Target, large ribosomal subunit protein bL21: MYAIIESGGKQYKVQEGSAINVEKLDAEVGTTVEISKVLLVGNDGKVTVGTPVVEGSKVVAKILEHGKAKKVIAFRYKPKKHVRVKKGHRQPYTKIAIESISI

Starting binder, a nanobody: EVQLVESGGRLVRTGGSLRLSCAASGRTDSIDQMGWFRQAPGKEREVVAAIFGGGGTTWHADFVKGRFTISRDNAKNTVYLQMNSLKPEDTAVYYCAAADEREGGSLYDYWGQGTQVTVSS

Folding the sequences together gives this model.
């Protein structure tokens, strides 16, 4: 069984026992959160599609850690001045473990 | 392709201990998450424990917390489940599973054949 969830304006495919990095959540490591924005549930070839969410469903997840994604370095070439602009950016994330998916 | 082979399942008495092993082989360079699942006869398969990322962050289901411990030896591509204080309700086939980061990373796409654990009264 898997689900498509929405968190922080992004969508994620999840399964019980897996972990994903989501947009940072304001929750303490070791606590659980409930995600009610469940857009789809797939189980044994049967797909339940939300309109827009699958009512009565939820995903329970545990906060494992908070961090920042690997640095993304963007080079901006300015031909007239031959200036290189190096800008590092690391997207904050929260790693969550999927404890249960219920419908 | 990734192949997973479980071993160590056997008959033990209530209160006993057992260590399961899962050896991964094949294209394991992008395997980022591994877990143990179990299925008792007539029941749905359920997640027992998982280990994530190179740092080895672990998660355990509440029904095994304090009794089972997942661990990993990255040099051997092997994941273990140390099972202590075993109860008759722990009787099940235990499966190892792996998620390949390049295949989406969030689904367990590779499964072993399972190893039978039987806990007698």
């Amino acid at each position: 069984m898997y689900a498509i969830i929405e968190s922080g304006g992004k969508q994620y495919k999840v399964q019980e026992g897996s972990a994903i990095n989501v947009e940072k959540l304001d929750a303490e490591v070791g606590t659980t959160v409930e995600i009610s924005k469940v857009l789809l549930v797939g189980n044994d070839g049967k797909v339940t599609v939300g309109t827009p969410v699958v009512e009565g469903s939820k995903v329970v997840a545990k906060i494992l850690e908070h961090g920042k994604a690997k640095k993304v370095i963007a080079f901006r070439y300015k031909p007239k001045k031959h200036v290189r602009v190096k800008k590092g950016h690391r997207q904050p994330y929260t790693k969550i473990a999927i404890e249960s998916i219920s419908i | 392709e990734v192949q997973l082979v479980e071993s160590g399942g056997r008959l033990v008495r209530t209160g006993g201990s057992l260590r399961l092993s899962c050896a991964a082989s094949g294209r394991t360079d992008s395997i980022d998450q591994m877990g143990w699942f179990r299925q008792a006869p007539g029941k749905e398969r359920e997640v027992v424990a998982a280990i994530f990322g190179g740092g080895g962050t672990t998660w355990h289901a509440d029904f095994v917390k304090g009794r089972f411990t997942i661990s990993r030896d990255n040099a051997k591509n092997t994941v273990y489940l140390q099972m202590n204080s075993l109860k008759p309700e722990d009787t099940a086939v235990y499966y190892c599973a792996a998620a390949d980061e390049r295949e989406g990373g969030s689904l367990y796409d590779y499964w072993g054949q399972g190893t039978q654990v039987t806990v007698s009264s």

The site centred on the target's strands from Lys10 to Asn21, interrupted by a loop at Glu16, with Leu64, Ala97 and Glu99 nearby. Numbering is sequential along each chain and follows no antibody scheme. All structures and outcomes were computed, and none was tested by experiment.

In the binder's CDR3, Ser106, Leu107 and Tyr108 lay along target Lys13 to Ser18. In CDR2, Phe52 covered target Gly17, Ser18, Ala19, Leu64 and Ala97, while Thr57 met target Leu64 and Trp59 reached target Ala97 and Glu99. Gln33 of CDR1 engaged target Ala19, and framework Val47 rested against target Glu16 and Gly17. Each design was made from, and compared with, the best so far, called the reference.

With glutamine in place of Ala50 and leucine in place of Ser106, predicted binding fell sharply. Ala50 had grazed target Gly17, and Ser106 had hydrogen-bonded to target Lys13 and Ser18. Larger side chains may have crowded these spots, but no reliable pose emerged to show it.

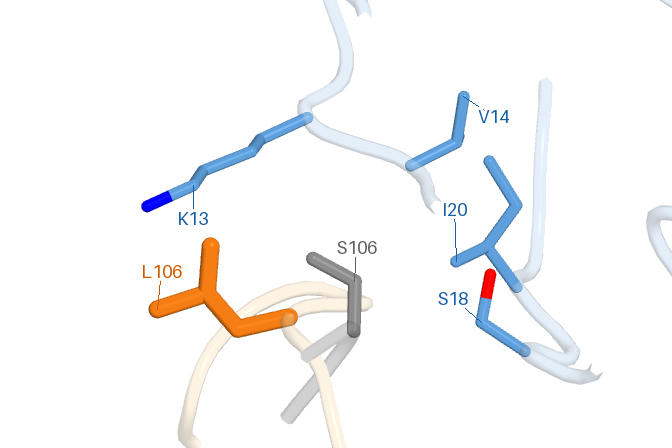
Leucine (orange) in place of Ser106 (gray), with target Lys13, Ser18 and Ile20 (blue). In every panel, a dashed line is a polar contact in that particular model; the text goes by what most predictions agree on, which may be fewer bonds.

When serine in place of Gln33 and asparagine in place of Ser106 were included, the binder was predicted to underperform the reference. The original side chains had hydrogen-bonded to the target backbone at Ala19 and Lys13, respectively. The replacements were polar but perhaps of unsuitable reach; their placement was uncertain.

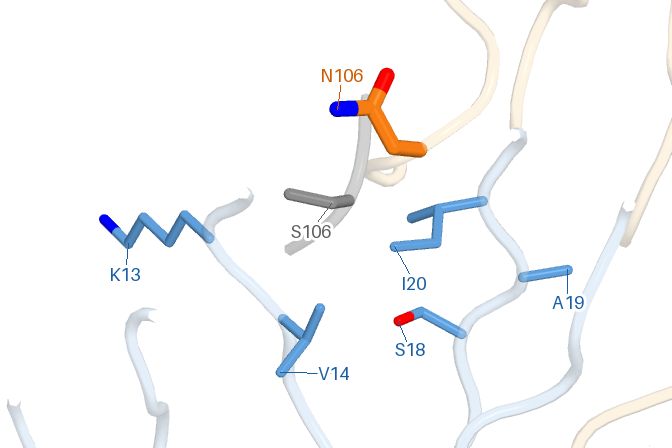
Asparagine in place of Ser106, with target Lys13, Ser18 and Ala19.

The design with arginine in place of Leu107 and tryptophan in place of Tyr108 showed far poorer predicted binding. Leu107 had lain against target Lys13 and Gln15, and the Tyr108 hydroxyl had bonded to the backbone of target Gly17. Added charge, added bulk or the missing hydroxyl could each explain why no dependable pose was found.

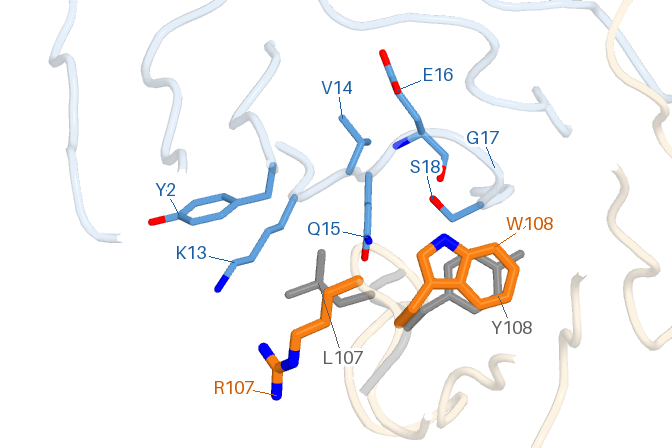
Arginine and tryptophan in place of Leu107 and Tyr108, overlaid on the earlier pose beside target Lys13 to Ser18.

Assessed next was aspartate in place of Phe52, and this design was predicted to bind far less strongly. Its geometry was unresolved, but a short carboxylate presumably made a poor substitute for a ring covering the nonpolar target residues Ala19, Leu64 and Ala97.

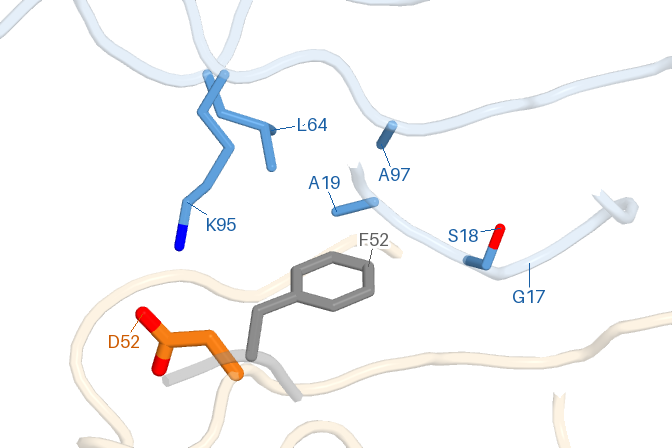
Aspartate in place of Phe52, overlaid on the earlier pose beside target Ala19, Leu64 and Ala97.

For lysine in place of Tyr108, predicted affinity was greatly diminished. Tyrosine had spread across target Gln15, Gly17 and Ser18 while bonding to the Gly17 backbone. Lysine could not be placed reliably, and its flexible, charged chain probably could not imitate a flat ring with a polar tip.

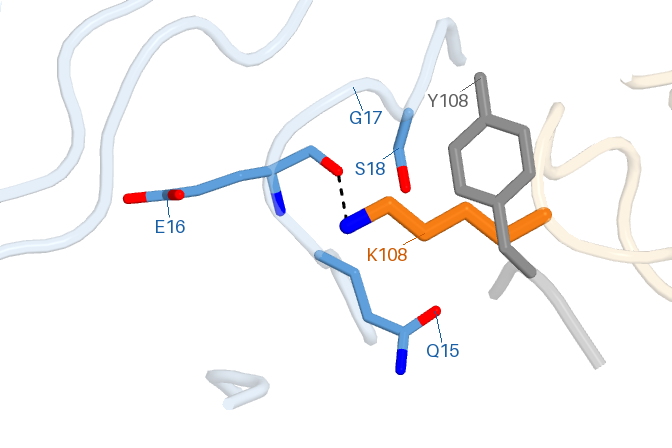
Lysine in place of Tyr108, with target Gln15 to Ser18.

Introducing methionine in place of Leu107 and glutamine in place of Tyr108 lowered predicted binding steeply and left the pose uncertain. Glutamine can form hydrogen bonds but has no ring to lay over target Gly17 and Ser18, although methionine may have shared in the loss.

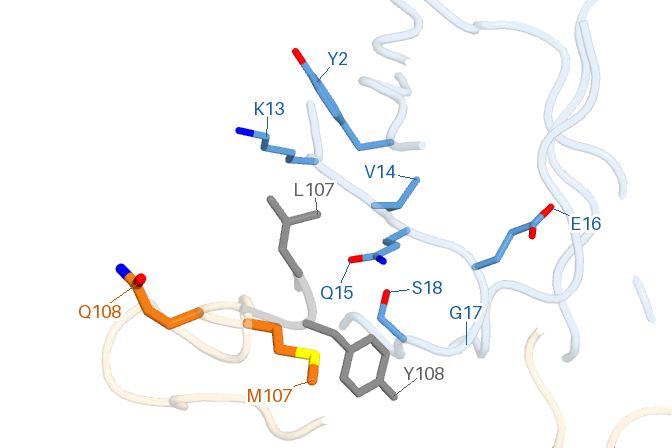
Methionine and glutamine in place of Leu107 and Tyr108, overlaid on the earlier pose beside target Lys13 to Ser18.

With isoleucine in place of Leu107, predicted binding went up. Leucine had touched target Lys13 and Gln15, whereas isoleucine touched Lys13 and Val14. Since the two are isomers, the gain probably came from shape, with branching nearer the backbone suiting this strand. This design became the reference.

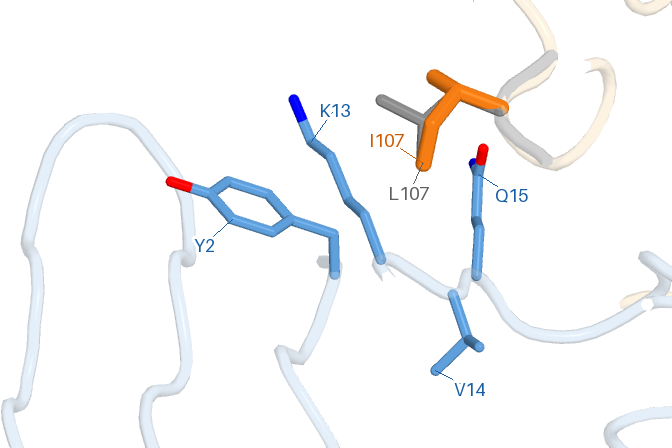
Isoleucine in place of Leu107, with target Lys13, Val14 and Gln15.

When glycine in place of Ser106 and phenylalanine in place of Tyr108 were included, the binder was predicted to fall far short of the reference. Gly106 lost the bond to target Lys13 but made backbone bonds with Gln15 and Ala19. Phe108 still covered target Gly17 and Ser18 but lost the hydroxyl bond to Gly17 and the packing against Gln15, and binder Trp59 left target Ala97. The missing hydroxyl and glycine's flexibility were both plausible causes.

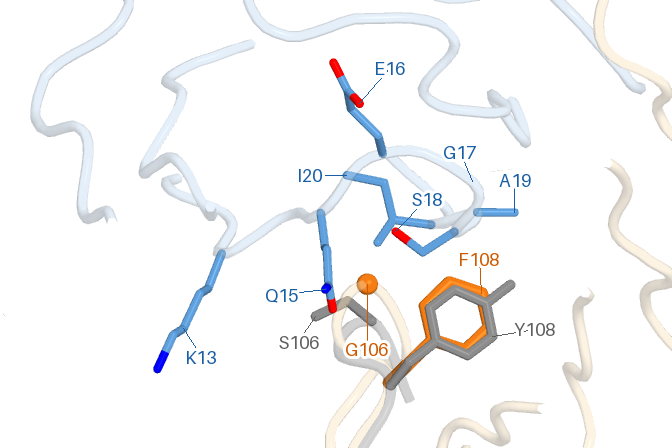
Glycine and phenylalanine in place of Ser106 and Tyr108, with target Gln15, Gly17 and Ala19.

The design with tryptophan in place of Ile107 and serine in place of Tyr108 showed much poorer predicted binding and no trustworthy pose. Tryptophan may have been too bulky beside target Lys13 and Val14, and serine too short to reach target Gly17.

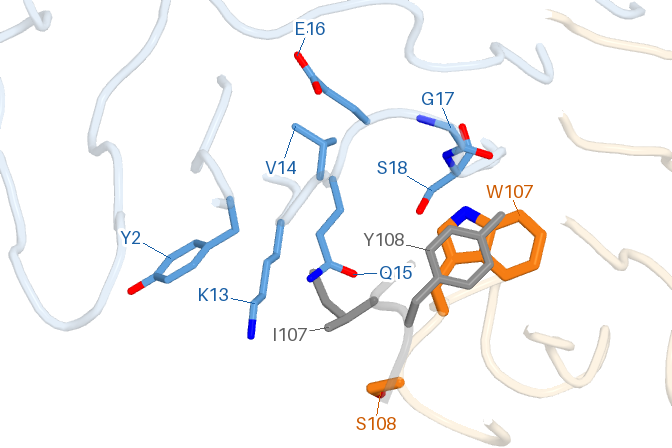
Tryptophan and serine in place of Ile107 and Tyr108, with target Lys13 to Ser18.

Assessed together, methionine in place of Phe52 and lysine in place of Trp59 gave a design expected to bind far less strongly. The aromatic rings beside target Ala97 were gone, including the indole that had hydrogen-bonded to target Glu99. Lysine might in principle pair with that glutamate, but no reliable structure supported this.

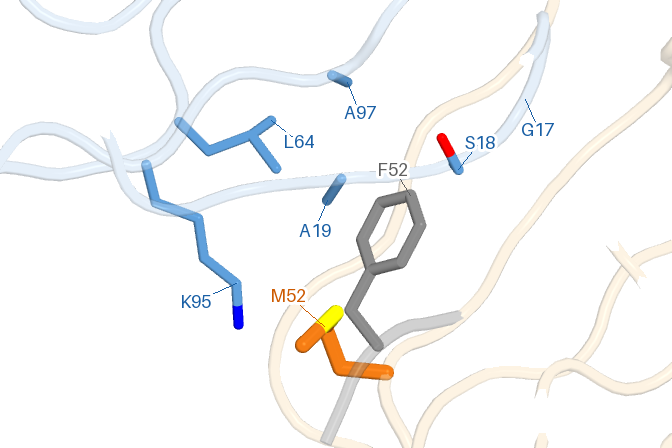
Methionine in place of Phe52, overlaid on the earlier pose beside target Ala19, Leu64 and Ala97.

For asparagine in place of Phe52, modelled affinity was greatly reduced, and the pose was unsettled. A neutral amide thus fared poorly, as aspartate had, suggesting that the trouble went beyond charge to lost coverage of target Ala19, Leu64 and Ala97.

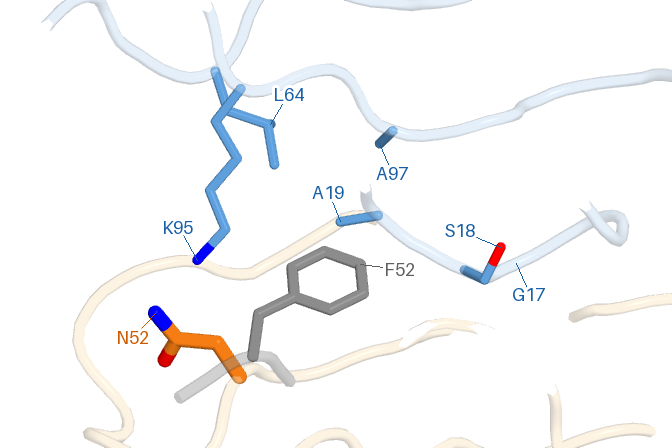
Asparagine in place of Phe52, overlaid on the earlier pose beside target Ala19, Leu64 and Ala97.

Introducing asparagine in place of Gln33 and valine in place of Tyr108 lowered predicted binding severely. The shorter amide may have missed the backbone of target Ala19, and valine had no hydroxyl to offer target Gly17. The new contacts could not be established.

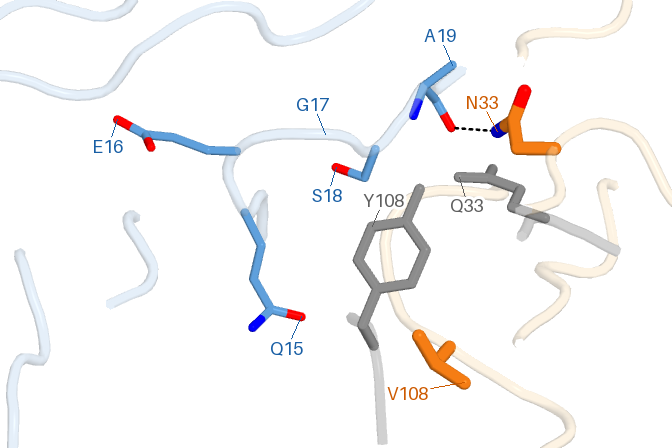
Asparagine and valine in place of Gln33 and Tyr108, with target Gln15 to Ala19.

With threonine in place of Phe52 and isoleucine in place of Thr57, predicted binding went down. Thr52 gave up the ring's whole footprint and touched only target Lys95. Ile57 kept target Leu64 and added Glu65 and Lys95, apparently without making up the difference. Binder Asp62 also came near target Glu99, a possible repulsion.

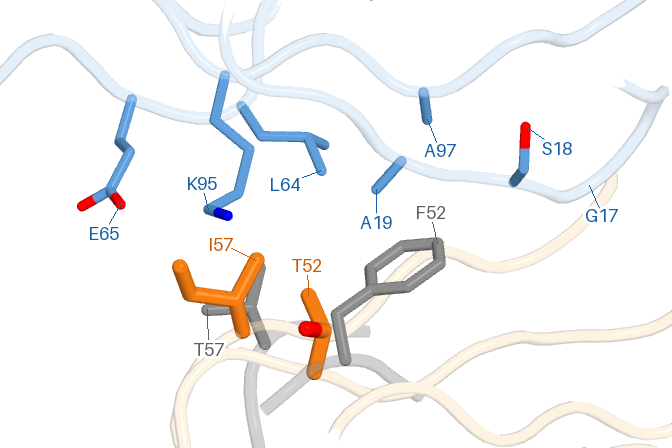
Threonine and isoleucine in place of Phe52 and Thr57, with target Leu64, Glu65 and Lys95.

When valine in place of Ala50 and tryptophan in place of Tyr108 were included, the binder was predicted to trail the reference by a wide margin. Both mutations added bulk near target Gly17, and the tyrosine hydroxyl was lost. Without a credible pose, crowding remained a conjecture.

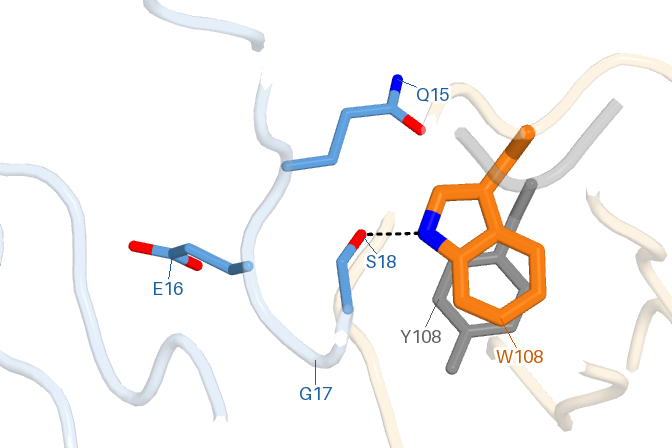
Tryptophan in place of Tyr108, with target Gln15 to Ser18.

The design with tyrosine in place of Gly104 and alanine in place of Ser106 showed better predicted binding. Gly104 had made no lasting contact, but Tyr104 lay against target Lys10 and Tyr12 and formed a backbone-to-backbone bond with Lys13. Ala106 bonded to target Lys13 and Ser18 through its own backbone, so the serine hydroxyl appeared dispensable here. The longer run of strand contact probably helped, and both mutations were carried forward.

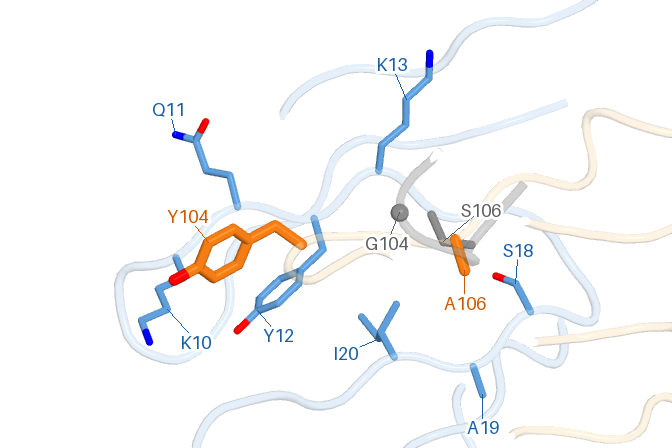
Tyrosine and alanine in place of Gly104 and Ser106, with target Lys10, Tyr12, Lys13 and Ser18.

Assessed next were arginine in place of Tyr104 and serine in place of Gly105, and the design was predicted to bind more strongly. Arg104 kept tyrosine's contacts despite bringing positive charge near target Lys10. Ser105 only brushed target Lys13 and Ile20, while binder Ala106 gained packing against that isoleucine. These small shifts did not clearly explain the gain. Both mutations joined the reference.

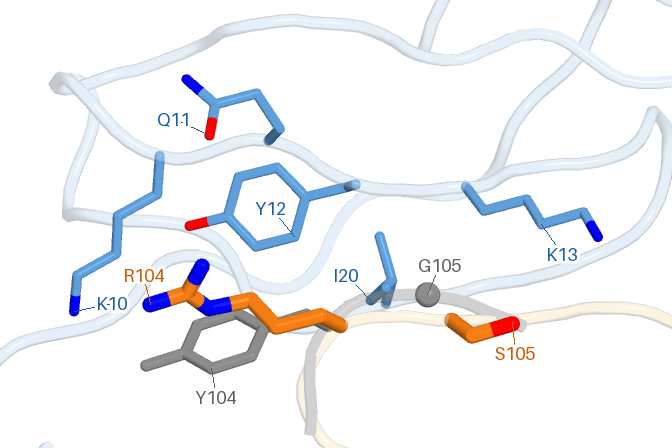
Arginine and serine in place of Tyr104 and Gly105, with target Lys10, Tyr12 and Ile20.

For tyrosine in place of Phe52 with glycine in place of Arg104, predicted affinity was diminished. Tyr52 preserved the ring's contacts and added a hydrogen bond to the backbone of target Gly17. Gly104 retained the backbone bond with target Lys13 but no longer touched Lys10 or Tyr12, the likelier source of the loss. Binder Val47 also parted from target Glu16.

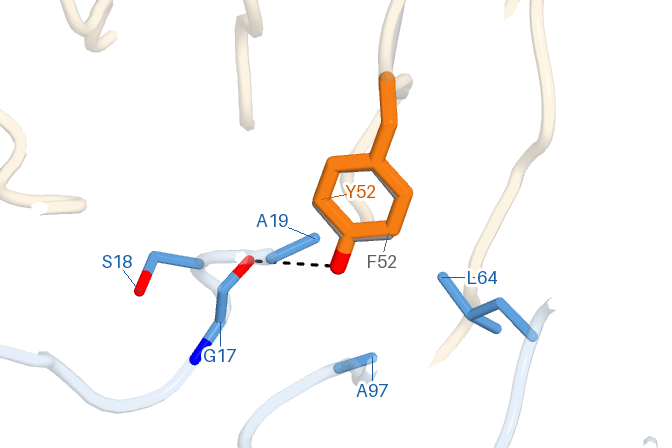
Tyrosine in place of Phe52, with target Gly17, Ala19 and Leu64.

Introducing tyrosine in place of Phe52 and valine in place of Ala99 left predicted binding about the same. Tyr52 again covered the patch and bonded to target Gly17, while Val99 skimmed target Ser18 where alanine had made no steady contact. Tyrosine therefore seemed tolerated, though its extra bond brought no evident benefit. Neither mutation was kept.

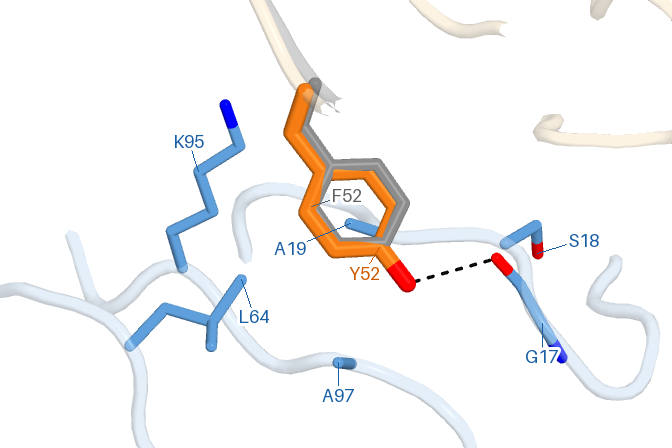
Tyrosine in place of Phe52, with target Gly17, Ser18, Leu64 and Ala97.

The best design carried Arg104, Ser105, Ala106 and Ile107. Its interface was modelled with confidence, and it was predicted to bind far better than the starting nanobody.

Final binder: EVQLVESGGRLVRTGGSLRLSCAASGRTDSIDQMGWFRQAPGKEREVVAAIFGGGGTTWHADFVKGRFTISRDNAKNTVYLQMNSLKPEDTAVYYCAAADERERSAIYDYWGQGTQVTVSS

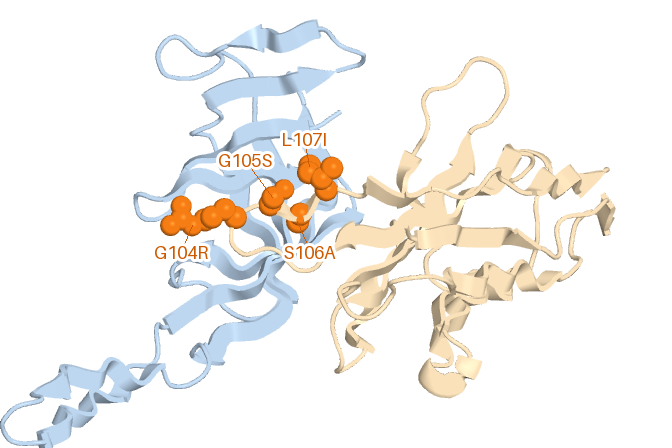
The final complex, with the target pale blue, the binder pale orange and side chains that differ from the start as orange spheres.

The predictions favored a binder with an aromatic ring at position 52, over target Ala19, Leu64 and Ala97, and tyrosine at 108, its hydroxyl reaching the backbone of target Gly17. They also favored a CDR3 that paired its backbone with target Lys13 and Gln15, carrying isoleucine at 107, a small alanine at 106 and a large side chain at 104 against target Lys10 and Tyr12. Of these gains, only isoleucine's was seen in isolation. Binder Gln33, Val47, Thr57 and Trp59 supplied the surrounding contacts.

The predictions disfavored small polar residues at binder position 52 and every replacement tried for Tyr108, although only lysine was tried there alone. On the weaker evidence of paired mutations, they also argued against added bulk at 50, 106 or 107, a shorter side chain at 33 and a return to glycine at 104.